# Reading a nanobody interface, substitution by substitution

Our target is a helix-turn-helix conjugative transposon-like domain-containing protein from Paenibacillus, or possibly one domain of it. The site is mostly helical, a surface of phenylalanines, leucines and isoleucines with charged residues among them.

Here is the target: MEEKNDTQTITDSEFLDLLRSARQDDPESMLELIELFKGDFLRLSKFIHMPQEDAISQIIVEFLEFIKRSED

And here is our starting nanobody: QVQLVESGGGLVQAGGSLRLSCAASGFTFRGLGMAWFRRAPGKEREFVAYISLINGITEYTDSVKGRFTISRDHAKNTVSLQMNSLRPEDTAVYYCAKSSIGDPDNYDYWGQGTRVTVSA

Predicted starting complex, target first:
């Protein structure tokens, strides 16, 4: 079902479940969360003066730290 | 769930300064950005300033560059807009907004707004 439509959006409930699992260090959930925000990471990487791959890696680390610090 | 509450609006003379604040509560993590928009009387809502919540990168509309500064305070879960060298053209209701998941240009949550009036 999900694979048929690139424009599908995640529901609030699905997002919160994913976030909870990623905060508990589930690797599949962390990767899915990273994929969900890849557009944001690519856009932000343009403002960091380093190779894009390194900039994205730095942003992902900051993102993962951010999700563990954010309050529900 | 997410609630955004703006404060700090008021009446100020041209050339003056004003600081707006936006407090976020509830499930505040949705998108990675916060922004200020404004709506002047009889006009469409327009983008003012943006800040990334994970690395602090900012963007401004041209008409406010050098005069307005957006900032964040992670500890208090607030975003602020420092407005200096105010002009009558800055008169508007100012709205705080939170970006959508995966799209820094789309916004899911909005505050009720705070009125800023700049007198000549």
């Amino acid at each position: 079902m999900e694979e048929k439509n690139d424009t599908q959006t995640i529901t609030d409930s699905e997002f919160l479940d994913l976030l909870r699992s990623a905060r508990q260090d589930d690797p599949e959930s962390m990767l899915e969360l990273i994929e969900l925000f890849k557009g944001d990471f690519l856009r932000l990487s343009k403002f960091i003066h380093m190779p894009q791959e390194d900039a994205i890696s730095q942003i992902i680390v900051e993102f993962l730290e951010f999700i563990k610090r954010s309050e529900d | 769930q997410v609630q955004l509450v703006e404060s700090g609006g008021g009446l100020v003379q041209a050339g003056g300064s004003l600081r707006l604040s936006c407090a976020a509560s509830g499930f505040t993590f949705r998108g990675l950005g916060m922004a200020w928009f404004r709506r002047a009387p009889g006009k469409e809502r327009e983008f003012v300033a943006y800040i990334s919540l994970i690395n602090g990168i900012t963007e401004y509309t041209d008409s406010v560059k050098g005069r307005f500064t957006i900032s964040r305070d992670h500890a208090k879960n607030t975003v602020s807009l420092q407005m200096n060298s105010l002009r009558p053209e800055d008169t508007a209701v100012y709205y705080c907004a939170k970006s959508s998941i995966g799209d820094p240009d789309n916004y899911d949550y909005w505050g009720q707004g705070t009125r800023v009036t700049v007198s000549a």

Nothing here is measured; the structures and the effects on binding are all computed predictions. Numbering is sequential along each chain, with no antibody scheme applied.

In the starting model, all three of the binder's CDR loops meet the target. CDR1 lies against a patch including target F15, F37 and F63, CDR2 reaches target L44, F47 and F66, and CDR3 extends from target F15 to D40 and R43. We compare each design with the parent, meaning the best design so far.

## 1. N55I

We begin in CDR2 with N55I, which is predicted to leave binding about the same. The asparagine only grazes target L44, I59 and E62, while isoleucine settles against them. That closer packing brings no clear advantage, so the parent stays.

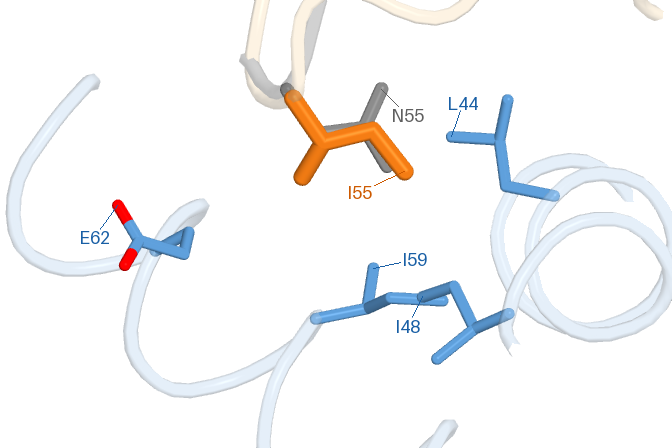
N55I beside target L44, I59 and E62, with the old side chain gray, the new one orange and target residues blue. The close-ups each come from a single predicted structure, whose polar contacts are dashed; the text counts only contacts that most of the models share.

## 2. I101D

I101D, in CDR3, is predicted to weaken binding. The isoleucine rests on target F15, L36 and F37, and with aspartate the binder can no longer be placed reliably. A likely reason is that a carboxylate must give up water to enter this greasy patch and gets little in return. We keep the isoleucine.

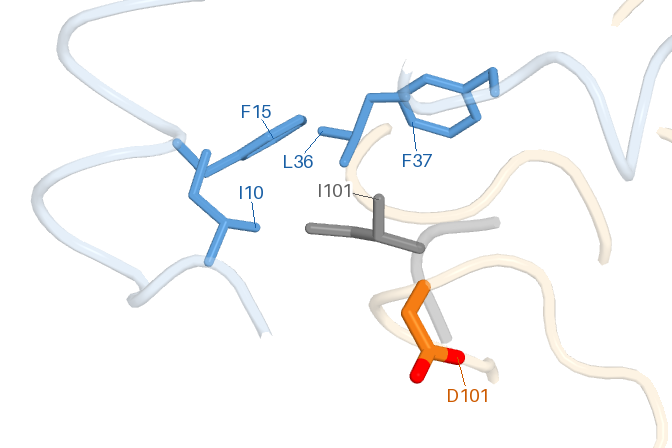
I101D laid onto the parent's pose, with target F15, L36 and F37.

## 3. L32H

Moving to CDR1, L32H is computed to be unfavorable. The leucine sits among target F37, F41 and F63 and also touches D40. The histidine design has no dependable pose, so we can only infer that a polar ring suits these largely nonpolar surroundings poorly. The parent stands.

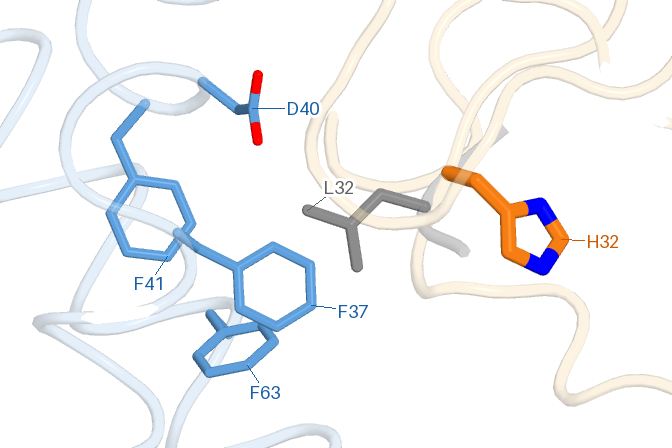
L32H among target F37, D40, F41 and F63.

## 4. Y109F

With Y109F in CDR3, predicted binding is essentially unchanged. The tyrosine just brushes target D12, and phenylalanine, lacking the hydroxyl, makes no lasting contact. Binder L32 also loses its contact with target F41. Neither loss seems to matter much, and the substitution is not carried forward.

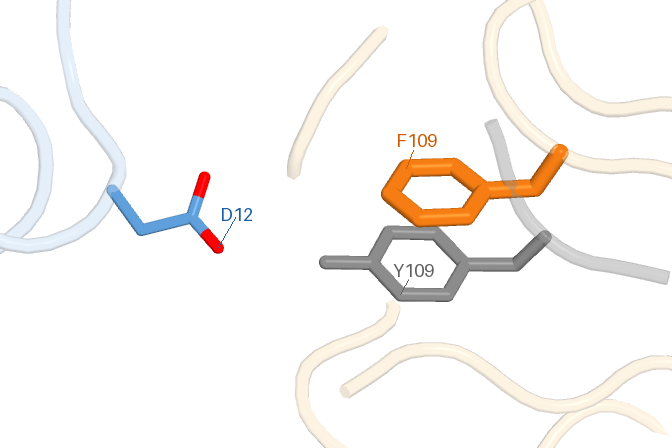
Y109F with target D12.

## 5. L53R

L53R, in CDR2, is computed to be roughly neutral. Leucine lies against target F66, and so does arginine. Perhaps the hydrocarbon stem of arginine supplies the packing while its charged tip stays in water. We stay with leucine.

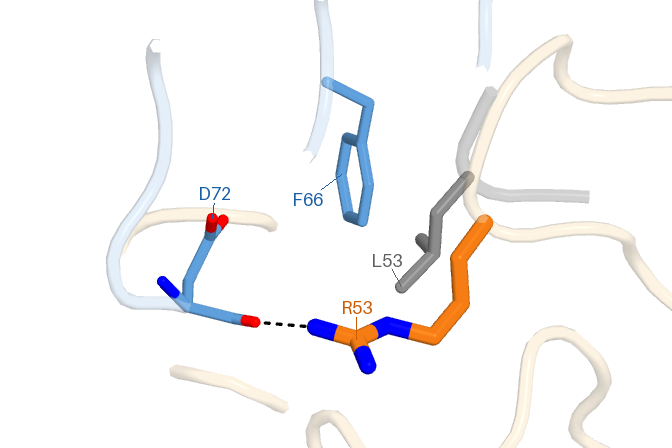
L53R with target F66 and D72.

## 6. L32I

The design with L32I in CDR1 is predicted to bind more tightly. Leucine meets target F37, D40, F41 and F63, and isoleucine keeps all of these except F41. The contacts therefore don't explain the gain. Isoleucine branches closer to the backbone, which may fit the surface or steady the loop while keeping the position nonpolar. This design becomes the parent.

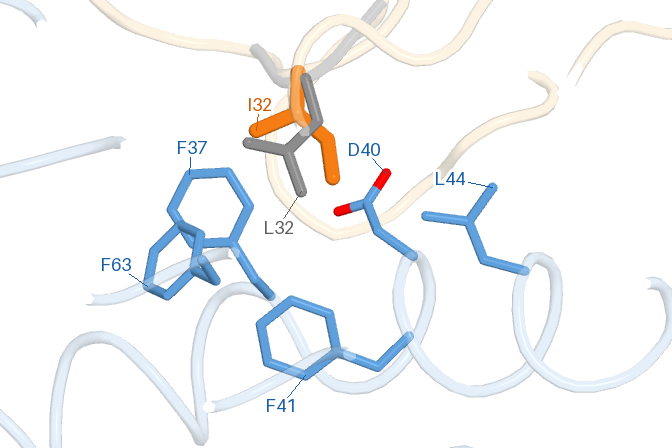
L32I among target F37, D40, F41 and F63.

## 7. N55R

Back in CDR2, N55R is predicted to weaken binding greatly. In the current parent, the asparagine forms a hydrogen bond with target E62. You might expect arginine to make a salt bridge there, yet the model finds no convincing arrangement for the complex. Since isoleucine is tolerated in the starting design, arginine's length or charge is a likelier culprit than the missing hydrogen bond alone. Asparagine stays.

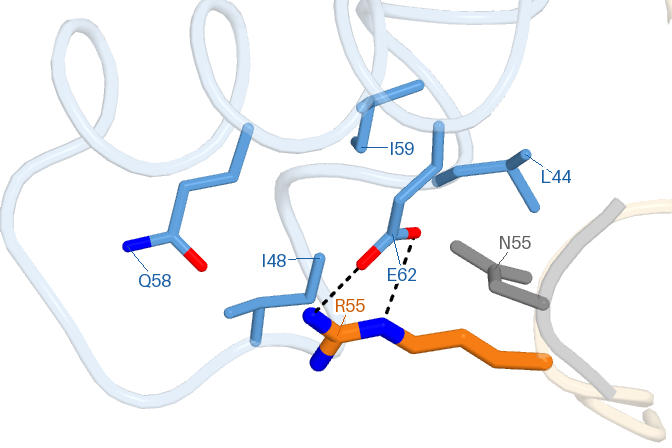
N55R with target L44, I59 and E62.

## 8. F27H

F27H, in CDR1, makes little difference to predicted binding. Phenylalanine leans on target L16, whereas histidine finds no consistent partner. This hydrophobic contact appears to be dispensable, and the parent is unchanged.

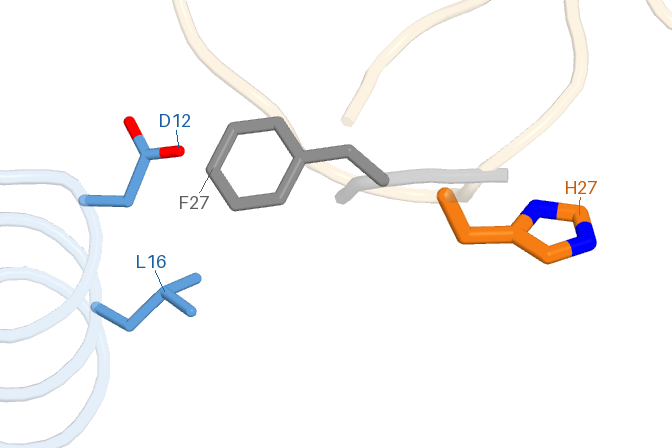
F27H with target D12 and L16.

## 9. I57L

With I57L in CDR2, the nanobody is predicted to bind more weakly. Isoleucine spans target L44, F47 and I48, but leucine reaches only F47. Elsewhere, binder R30 loses its packing against target F15. The two side chains are isomers, so the position of the branch probably decides how well each covers this patch. We keep I57.

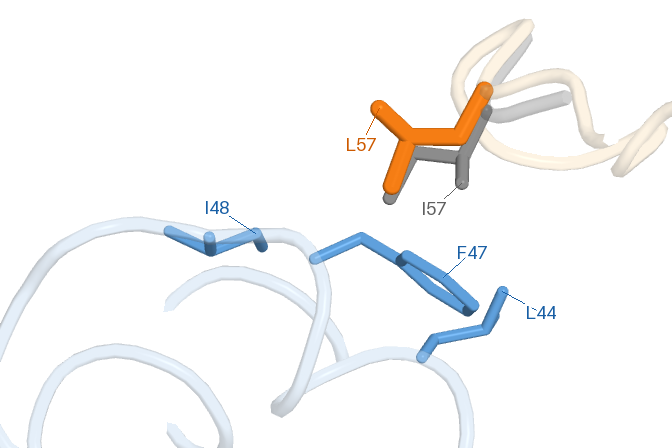
I57L beside target L44, F47 and I48.

## 10. Y109R

The CDR3 substitution Y109R is predicted neither to strengthen nor to weaken binding appreciably. Tyrosine makes only glancing contact with target D12, and arginine, despite its complementary charge, forms no stable interaction. Together with the phenylalanine result, this suggests a position at the fringe of the interface. The parent remains.

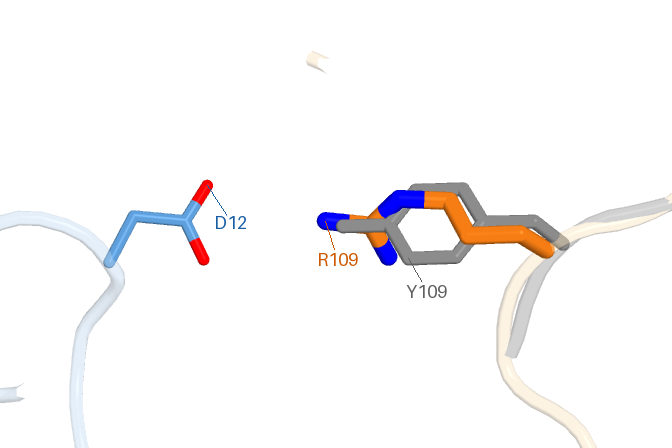
Y109R with target D12.

## 11. E59Y

E59Y, in CDR2, is predicted to strengthen binding greatly. The glutamate forms a salt bridge with target R43 and touches F47. Tyrosine hydrogen-bonds to that arginine and packs against both residues. Plausibly, its broad ring covers more surface while its hydroxyl preserves a polar link.

Other contacts shift too, and may contribute. Binder R30 gains a hydrogen bond to the backbone of target I10, and binder N55 now packs against target E62. Binder P104 loses its contact with target G39 and its backbone hydrogen bond to target R43. Our new parent carries L32I and E59Y.

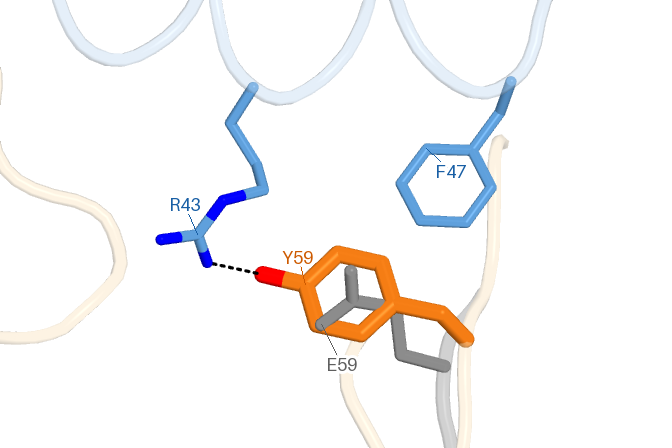
E59Y beside target R43 and F47.

## 12. D105M

In CDR3, D105M is computed to be strongly unfavorable. Aspartate makes a salt bridge with target R43, which uncharged methionine cannot replace, and the binder's placement becomes uncertain. With the glutamate at binder position 59 already gone, this charge pair may be especially valuable. We retain the aspartate.

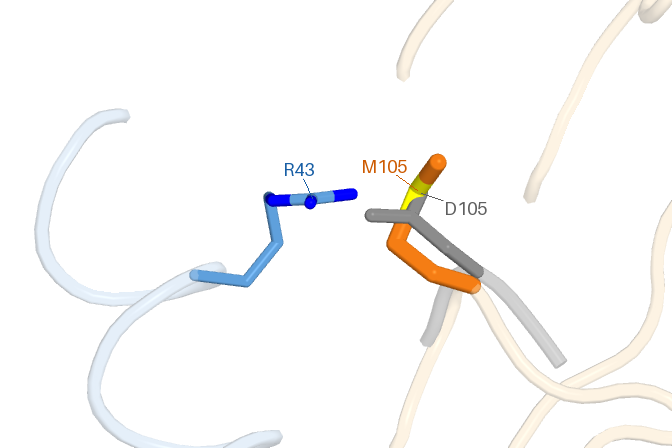
D105M laid onto the parent's pose, with target R43.

## 13. I101L

The design carrying I101L in CDR3 is predicted to bind more weakly. Both side chains contact target F15, L36 and F37, so the contacts offer no explanation. With aspartate and leucine each falling short, the position seems to need isoleucine's shape as well as its nonpolar character. I101 stays.

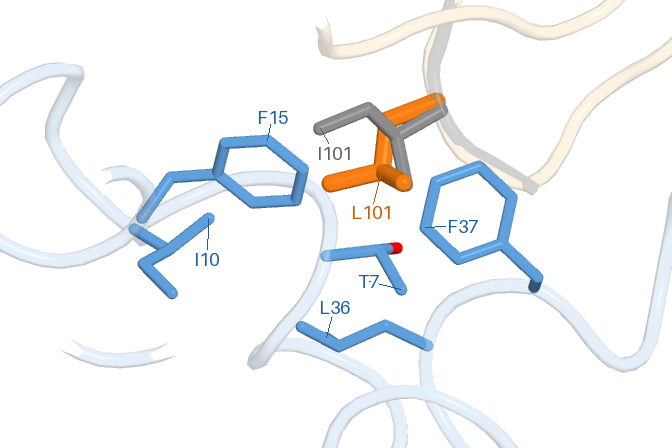
I101L with target F15, L36 and F37.

## 14. I54W

I54W, in CDR2, is predicted to weaken binding sharply. Isoleucine nestles against target L44, F63 and F66. Tryptophan loses target L44, keeps those phenylalanines, and adds F41, I59 and E62.

Meanwhile, binder I32 comes off target D40, binder L53 comes off target F66, and binder R30 loses its hydrogen bond to the backbone of target I10. The large ring probably makes room for itself by displacing the rest of the interface. We keep the parent.

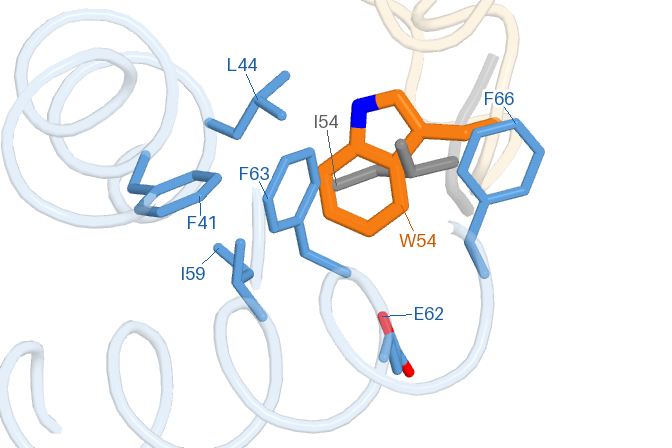
I54W among target F41, L44, I59, E62, F63 and F66.

## 15. S100A

Predicted binding holds about level with S100A in CDR3. Serine and alanine both only skim target D40, which suggests that the hydroxyl contributes little. The substitution is not adopted.

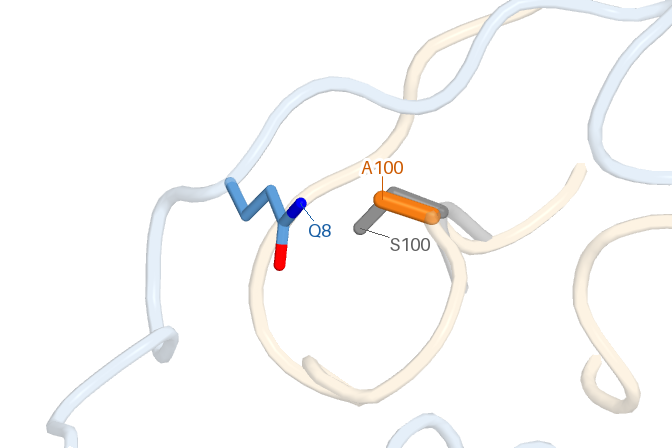
S100A with target Q8.

## 16. I54H

With I54H in CDR2, the nanobody is predicted to bind far more weakly. In place of isoleucine's packing against target L44, F63 and F66, we get no trustworthy pose. Histidine is smaller than tryptophan, so bulk alone is unlikely to explain both results. This spot may prefer a compact aliphatic group to any flat, partly polar ring. Isoleucine remains.

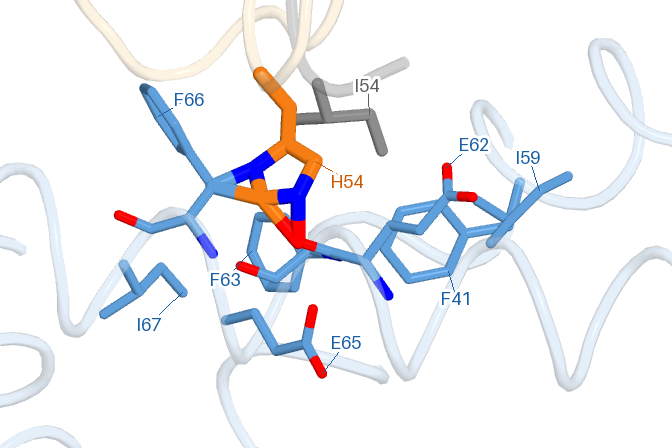
I54H among target F41, I59, E62, F63 and F66.

## 17. D105E

D105E, in CDR3, is computed to be unfavorable. Glutamate preserves the salt bridge to target R43, and the binder even gains packing, from Y50 to target L44 and from P104 to target G39. The contacts don't account for the loss. Perhaps the extra methylene makes the charge pair less well aligned, although the penalty is milder than with uncharged methionine. We keep D105.

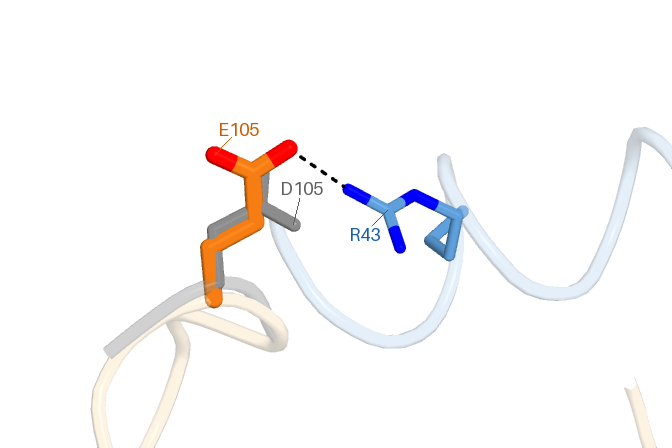
D105E beside target R43.

## 18. G102M

The CDR3 substitution G102M is predicted to weaken binding severely. Glycine hydrogen-bonds through its backbone to target D40, and with methionine the complex has no reliable pose. A side chain may block that close approach, or the loop may need a backbone shape that glycine adopts most easily. The glycine stays.

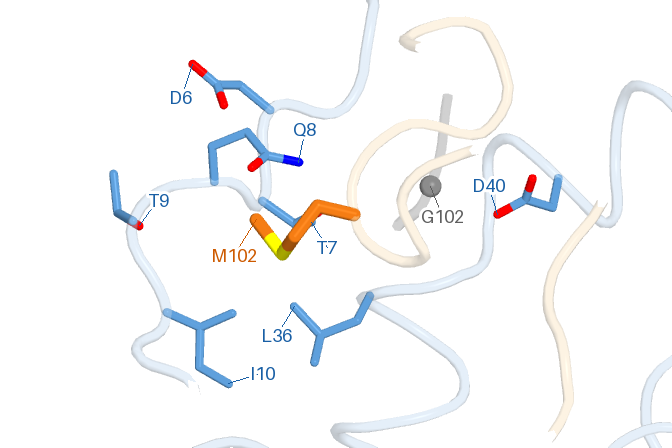
G102M laid onto the parent's pose, with target Q8, I10, L36 and D40.

## What this target wants from a binder

The best design overall is design 11, which carries L32I and E59Y. It is predicted to bind much more tightly than the starting nanobody, and its interface is modelled with confidence.

Here is its sequence: QVQLVESGGGLVQAGGSLRLSCAASGFTFRGIGMAWFRRAPGKEREFVAYISLINGITYYTDSVKGRFTISRDHAKNTVSLQMNSLRPEDTAVYYCAKSSIGDPDNYDYWGQGTRVTVSA

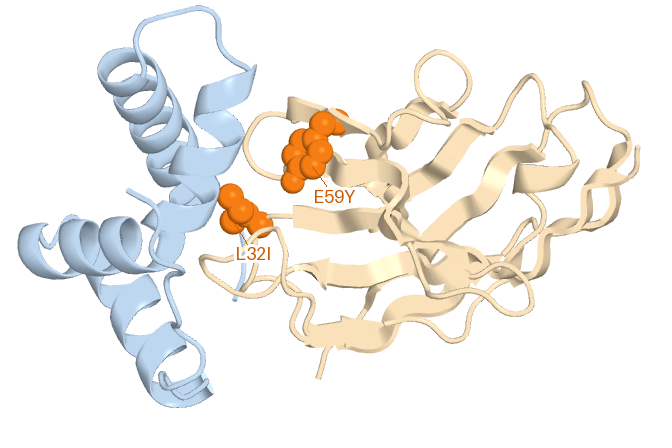
The whole final complex, with the target pale blue, the binder pale orange and the side chains from L32I and E59Y as orange spheres.

So what do the predictions favor? First, they favor compact, branched hydrophobic side chains on the target's helices. Binder I32 meets target F37 and D40, binder I54 meets target L44, F63 and F66, binder I57 meets target L44, F47 and I48, and binder I101 meets target F15, L36 and F37. Isoleucine outperforms leucine wherever the two are compared. Binder F29 and R30 also make contacts in the final model, but their importance is untested.

Second, they favor well-fitted polar partners. Target R43 is best served, among the residues tried, by tyrosine at binder position 59 and aspartate at 105, while glycine at binder position 102 offers its backbone to target D40. Binder positions 27, 53, 100 and 109 tolerate the substitutions tried, without gaining from them.

Finally, the predictions argue against histidine at binder positions 32 and 54, tryptophan at 54, arginine at 55, aspartate at 101, a bulky side chain at 102, and lengthening or removing the acid at 105. On this surface, they appear to reward the fit of a side chain more than its reach.